# Fitting an antibody to the helices and tail of a DinB family protein

The binder, an antibody Fv, covers a largely helical surface of a DinB family protein and reaches its arginine-rich C-terminal tail. The surface mixes alanines, leucines and aromatic side chains with polar and acidic ones.

Target sequence: MLNPEIEVLLGRAATARFQLWSLVAVLEDGHFDQRAEGDTWSVREHLAHVAAVDRVTVEIVEALAGPRLDLSPFLALREPRRLDALADPGGVQAAAPHAREVVVERLRSLSPELLSIEVVLPARDAWSAPVSMQLRSYLAEWASHDTHHEAAIREAVRTSISPAALALAARSRR

Starting binder: VH: EVQLVQSGAEVKKPGSSVKVSCKASGYTVTDYLIHWVRQAPGQSLEWIGYIFSEYDSIDYNQKFKNRATLTVDNPTNTAYMELSSLRSEDTAFYYCVNQDLFIYYWGQGTLVTVSS VL: DIQLTQSPSTLSASVGDRVTITCRASESGPNKGWMPITWFQQKPGKAPKLLMYATSILASGVPSRFSGSGSGTEFTLTISSLQPDDFATYYCQQQRGLKISFGQGTKVEVK

Numbering runs sequentially along each chain, without an antibody numbering scheme. All structures and outcomes here are computed rather than measured, so real binding may differ. Each variant is made from, and compared with, the best design so far, called the template.

## The light-chain CDR3 loop

Problem: Light-chain G97 only grazes target V26, L27 and E28. Does G97H strengthen the binder's predicted hold on the target?

Solution: No, predicted binding gets much weaker, and glycine stays. The variant has no reliable modelled placement. The loop may need glycine's small size or its freedom to adopt unusual backbone angles.

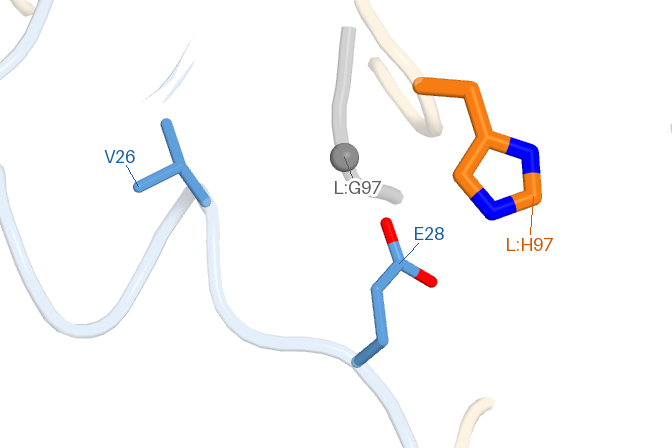
Light-chain G97H, with the old residue in gray, the new one in orange, and target V26 and E28 in blue. Dashes in these pictures mark polar contacts in a single prediction; the text counts only contacts that most of the models share.

Problem: Light-chain L98 rests against target A164, A165 and L168. Is predicted binding diminished in the L98A variant?

Solution: Yes, it is predicted to be greatly diminished, so leucine stays. The new contacts are uncertain, but alanine is probably too short to cover this nonpolar helix face.

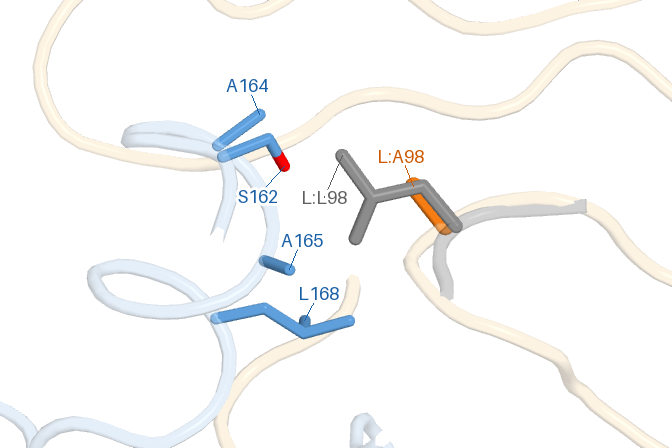
Light-chain L98A with target S162, A164, A165 and L168.

Problem: Light-chain Q95 lightly brushes target A25 and L168. Would the Q95Y variant be expected to bind more weakly than the template, or more strongly?

Solution: Much more weakly, by prediction, and the change is dropped. No dependable bound structure emerges. A rigid aromatic ring may not fit where glutamine lies between two target helices.

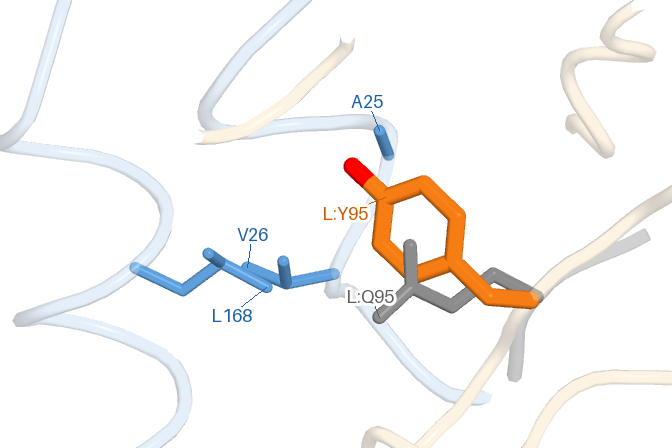
Light-chain Q95Y with target A25, V26 and L168.

## The heavy-chain CDR2 loop

Problem: Heavy-chain Y55 lies against target P163, A164 and A167. Does Y55R strengthen the modelled grip?

Solution: No, modelled binding gets weaker, and tyrosine stays. How this variant sits on the target is unclear. Proline and alanines plausibly suit a flat ring better than a flexible, charged side chain.

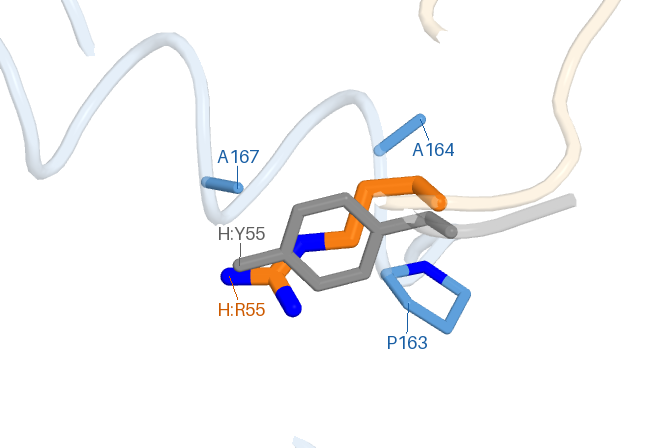
Heavy-chain Y55R with target P163, A164 and A167.

## The light-chain CDR1 loop

Problem: Light-chain G33 makes glancing contact with target R44, P89 and Q93. Is predicted binding diminished in the G33R variant?

Solution: No, it is predicted to be greatly enhanced, and this variant becomes the template. The arginine itself only skims target P89, G90 and Q93. Elsewhere, heavy-chain D100 gains a salt bridge to target R171, while heavy-chain F52, L101 and F102 lose packing against target L168, A169 and W21, respectively. The binder may settle differently as a whole, but these contacts do not explain so large a gain.

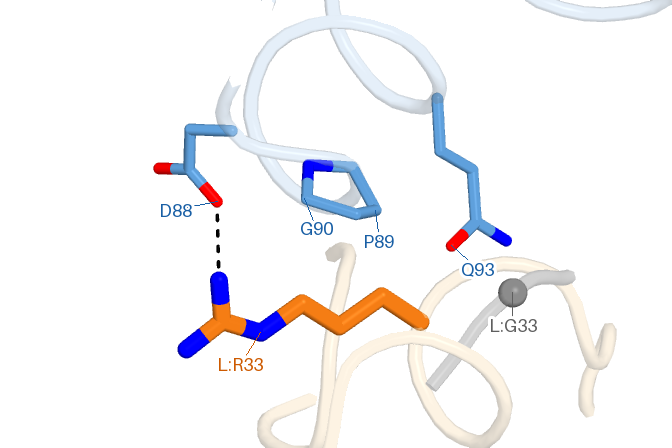
Light-chain G33R with target D88, P89, G90 and Q93, the old binder overlaid on the new pose.

## In and around the heavy-chain CDR3 loop

Problem: Heavy-chain L101 nestles against target F18, S22, R171 and S172. Would the L101Q variant be expected to bind more weakly than the template, or more strongly?

Solution: More strongly, the prediction suggests, so it joins light-chain G33R in the template. Glutamine keeps contact with target F18 and S22 and trades R171 and S172 for A169 and A170. It hydrogen bonds to target Q19 and the backbone of A169, and its own backbone bonds to that of target L168.

Heavy-chain L33 and F52 also gain packing against target L168, as does heavy-chain D100 against target S172. Target R171 loses its hydrogen bond to heavy-chain Y32 and its salt bridge to heavy-chain D100. The likely advantage is that glutamine fills about as much space as leucine, while its amide can satisfy nearby polar groups.

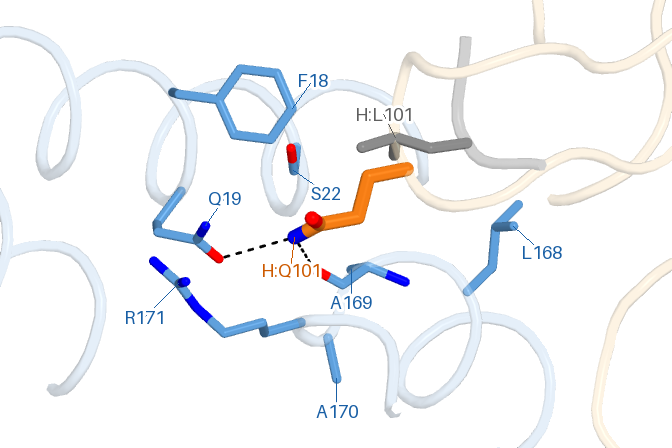
Heavy-chain L101Q with target F18, Q19, S22 and L168 through R171.

Problem: Heavy-chain I103 has no consistent contact with the target. Does I103L strengthen the predicted hold?

Solution: No, predicted binding stays roughly where it was, and isoleucine remains. Leucine makes no lasting contact either, which probably explains why this conservative change matters little.

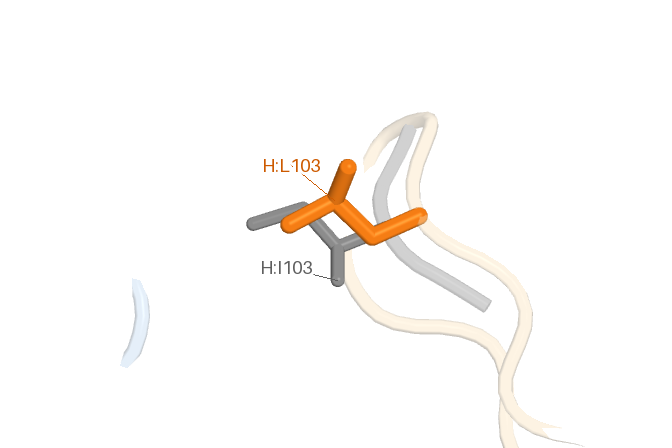
Heavy-chain I103L, with no target residue near enough to be drawn.

Problem: Heavy-chain Y32 hydrogen bonds to the backbone of target R173 and leans on target R174. Is modelled binding diminished in the Y32L variant?

Solution: No, modelled binding is undiminished, though no better, so the template stands. Leucine has no steady partner on the target, and heavy-chain F52 loses its packing against target L168. The tip of the tail may be too mobile for contacts there to contribute much.

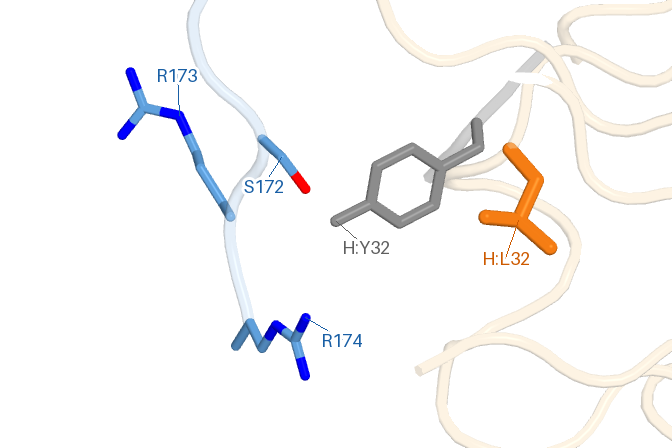
Heavy-chain Y32L with target S172, R173 and R174.

Problem: Heavy-chain F102 presses against target F18, W21, S22 and A25. Would the F102A variant be expected to bind more weakly than the template, or more strongly?

Solution: Probably neither; the predictions are roughly equal, and the change is set aside. Alanine reaches only target F18. Heavy-chain I103 now meets that residue too, while light-chain S71 loses packing against target Q93. Despite its broad contact, the phenylalanine ring seems to bring little net benefit.

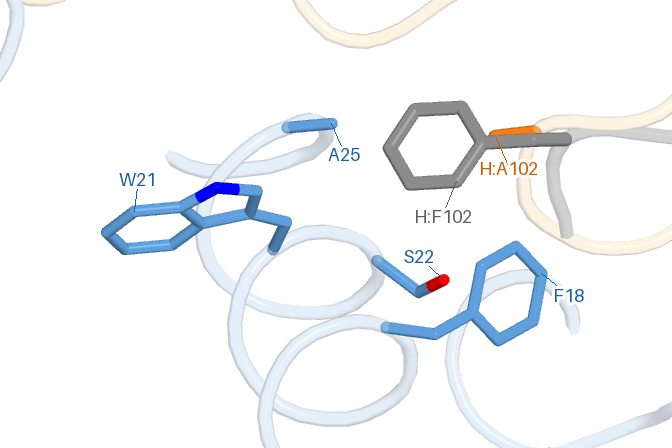
Heavy-chain F102A with target F18, W21, S22 and A25.

Problem: Heavy-chain D100 touches and hydrogen bonds to target S172 and forms a salt bridge with target R174. Does D100Y strengthen the computed grip?

Solution: No, computed binding stays about level, and aspartate is kept. Tyrosine gives up the salt bridge and hydrogen bonds to the backbone of target A170 and S172. One set of polar contacts may simply offset the other.

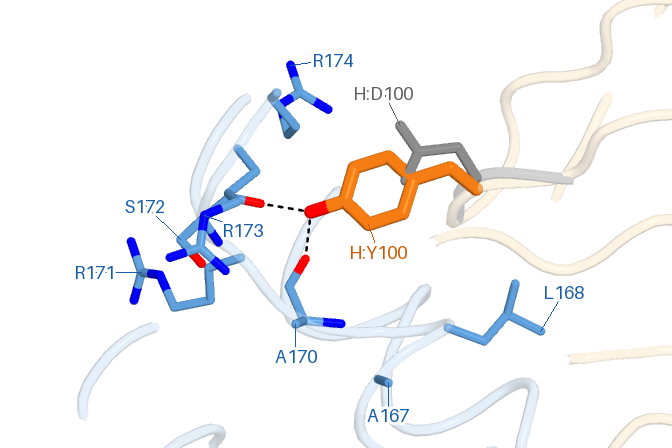
Heavy-chain D100Y with target A167, L168 and A170 through R174.

Problem: Heavy-chain F102 still covers target F18, W21, S22 and A25. Is predicted binding diminished in the F102L variant?

Solution: No, predicted binding is enhanced, and the change enters the template. Leucine retains target F18, W21 and S22 but lets go of A25. Heavy-chain I103 gains packing against target F18, and heavy-chain D100 loses it against target S172.

The heavy-chain I103 contact also appears with F102A, so it is unlikely to explain the gain alone. Leucine may fit this helix face more easily than phenylalanine while covering surface that alanine leaves bare.

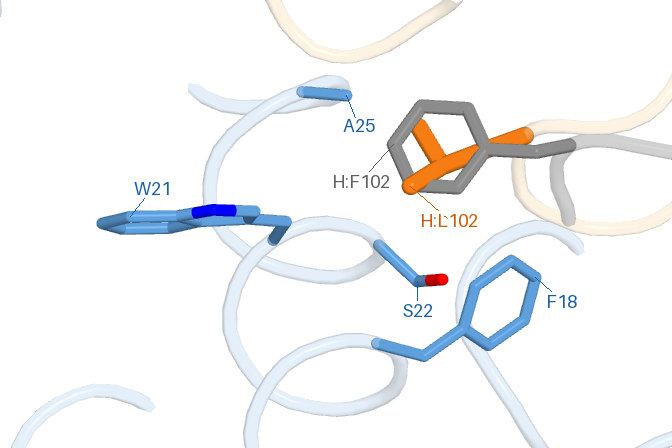
Heavy-chain F102L with target F18, W21, S22 and A25.

## The light-chain edge of the interface

Problem: Light-chain N31 just reaches target P89. Would the N31R variant be expected to bind more weakly than the template, or more strongly?

Solution: Probably neither; predicted binding is about equal, and asparagine stays. Arginine forms a salt bridge with target D33, and light-chain R33 gains packing and a salt bridge with target D29. However, the new arginine also approaches target R44. That repulsion, plus the cost of stripping water from charged groups, may cancel the benefit.

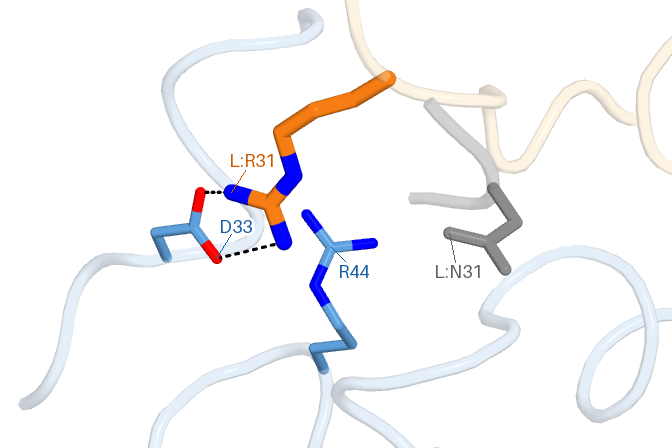
Light-chain N31R with target D33 and R44, the old binder overlaid on the new pose.

Problem: Light-chain R33 grazes target G90 and Q93. Does reverting it through R33G strengthen the predicted hold?

Solution: No, predicted binding stays roughly the same, and the template keeps arginine. Glycine brushes target Q93, and heavy-chain D100 gains a hydrogen bond to target S172. The arginine's earlier advantage appears to depend on context: with heavy-chain L101Q + F102L present, the binder may no longer need it.

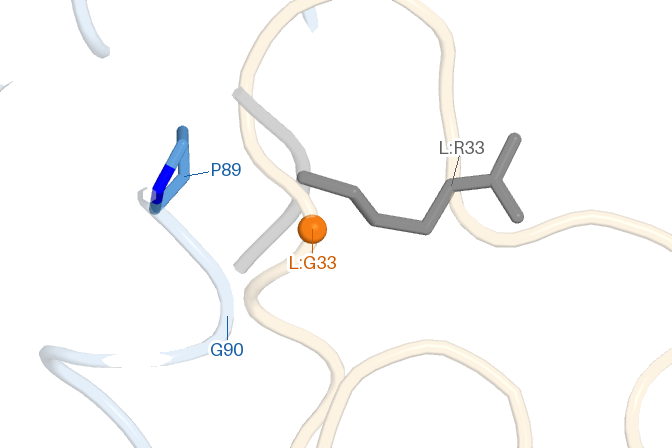
Light-chain R33G with target P89 and G90.

## Beside the target's tail

Problem: Heavy-chain D100 now only skims target L168 and S172. Is modelled binding diminished in the D100E variant?

Solution: No, modelled binding is essentially unchanged, and aspartate stays. Glutamate makes faint contact with target S172, which loses its hydrogen bond to heavy-chain Y32. The longer acid apparently finds no new partner.

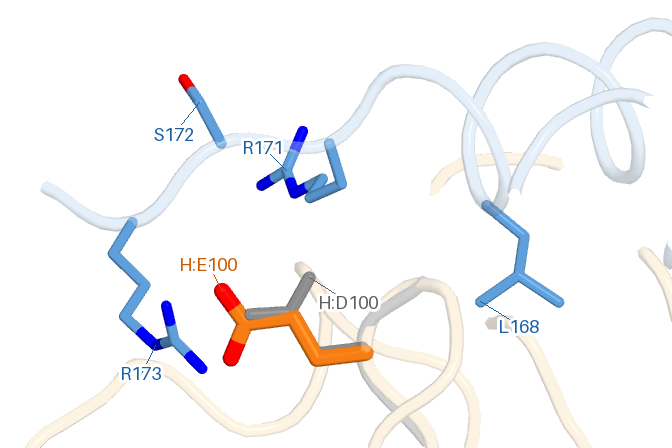
Heavy-chain D100E with target L168, R171, S172 and R173.

## The whole interface

The best design carries light-chain G33R + heavy-chain L101Q + heavy-chain F102L. It is predicted to bind far better than the starting binder, and its interface is modelled with confidence.

Final binder: VH: EVQLVQSGAEVKKPGSSVKVSCKASGYTVTDYLIHWVRQAPGQSLEWIGYIFSEYDSIDYNQKFKNRATLTVDNPTNTAYMELSSLRSEDTAFYYCVNQDQLIYYWGQGTLVTVSS VL: DIQLTQSPSTLSASVGDRVTITCRASESGPNKRWMPITWFQQKPGKAPKLLMYATSILASGVPSRFSGSGSGTEFTLTISSLQPDDFATYYCQQQRGLKISFGQGTKVEVK

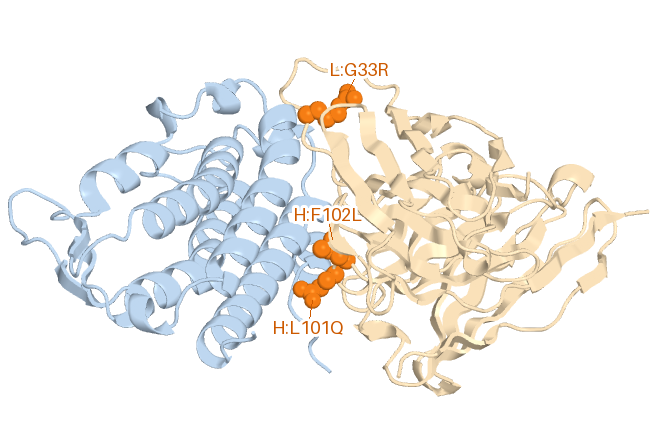
The final complex, with the target in pale blue, the binder in pale orange, and side chains that differ from the start as orange spheres.

The predictions favor medium-sized side chains against the target helix bearing F18 through S22: glutamine at heavy-chain 101, which both packs and hydrogen bonds, and leucine at heavy-chain 102. On the target's nonpolar stretch from P163 to L168, they favor keeping light-chain L98 and aromatic heavy-chain Y55. Light-chain W34 sits among target W21, V24, F32, L47, V92 and Q93, and light-chain R96 pairs with target D29, although no variant tests either. Arginine at light-chain 33 helps the starting design but later seems dispensable.

The predictions argue against bulky rings at light-chain 95 and 97, a short side chain at light-chain 98, and arginine at heavy-chain 55. Extra salt bridges at the edge and altered contacts with the tip of the tail make little difference. What they favor is a close fit on the helices, with hydrogen bonds where the target offers polar groups beside its nonpolar surface.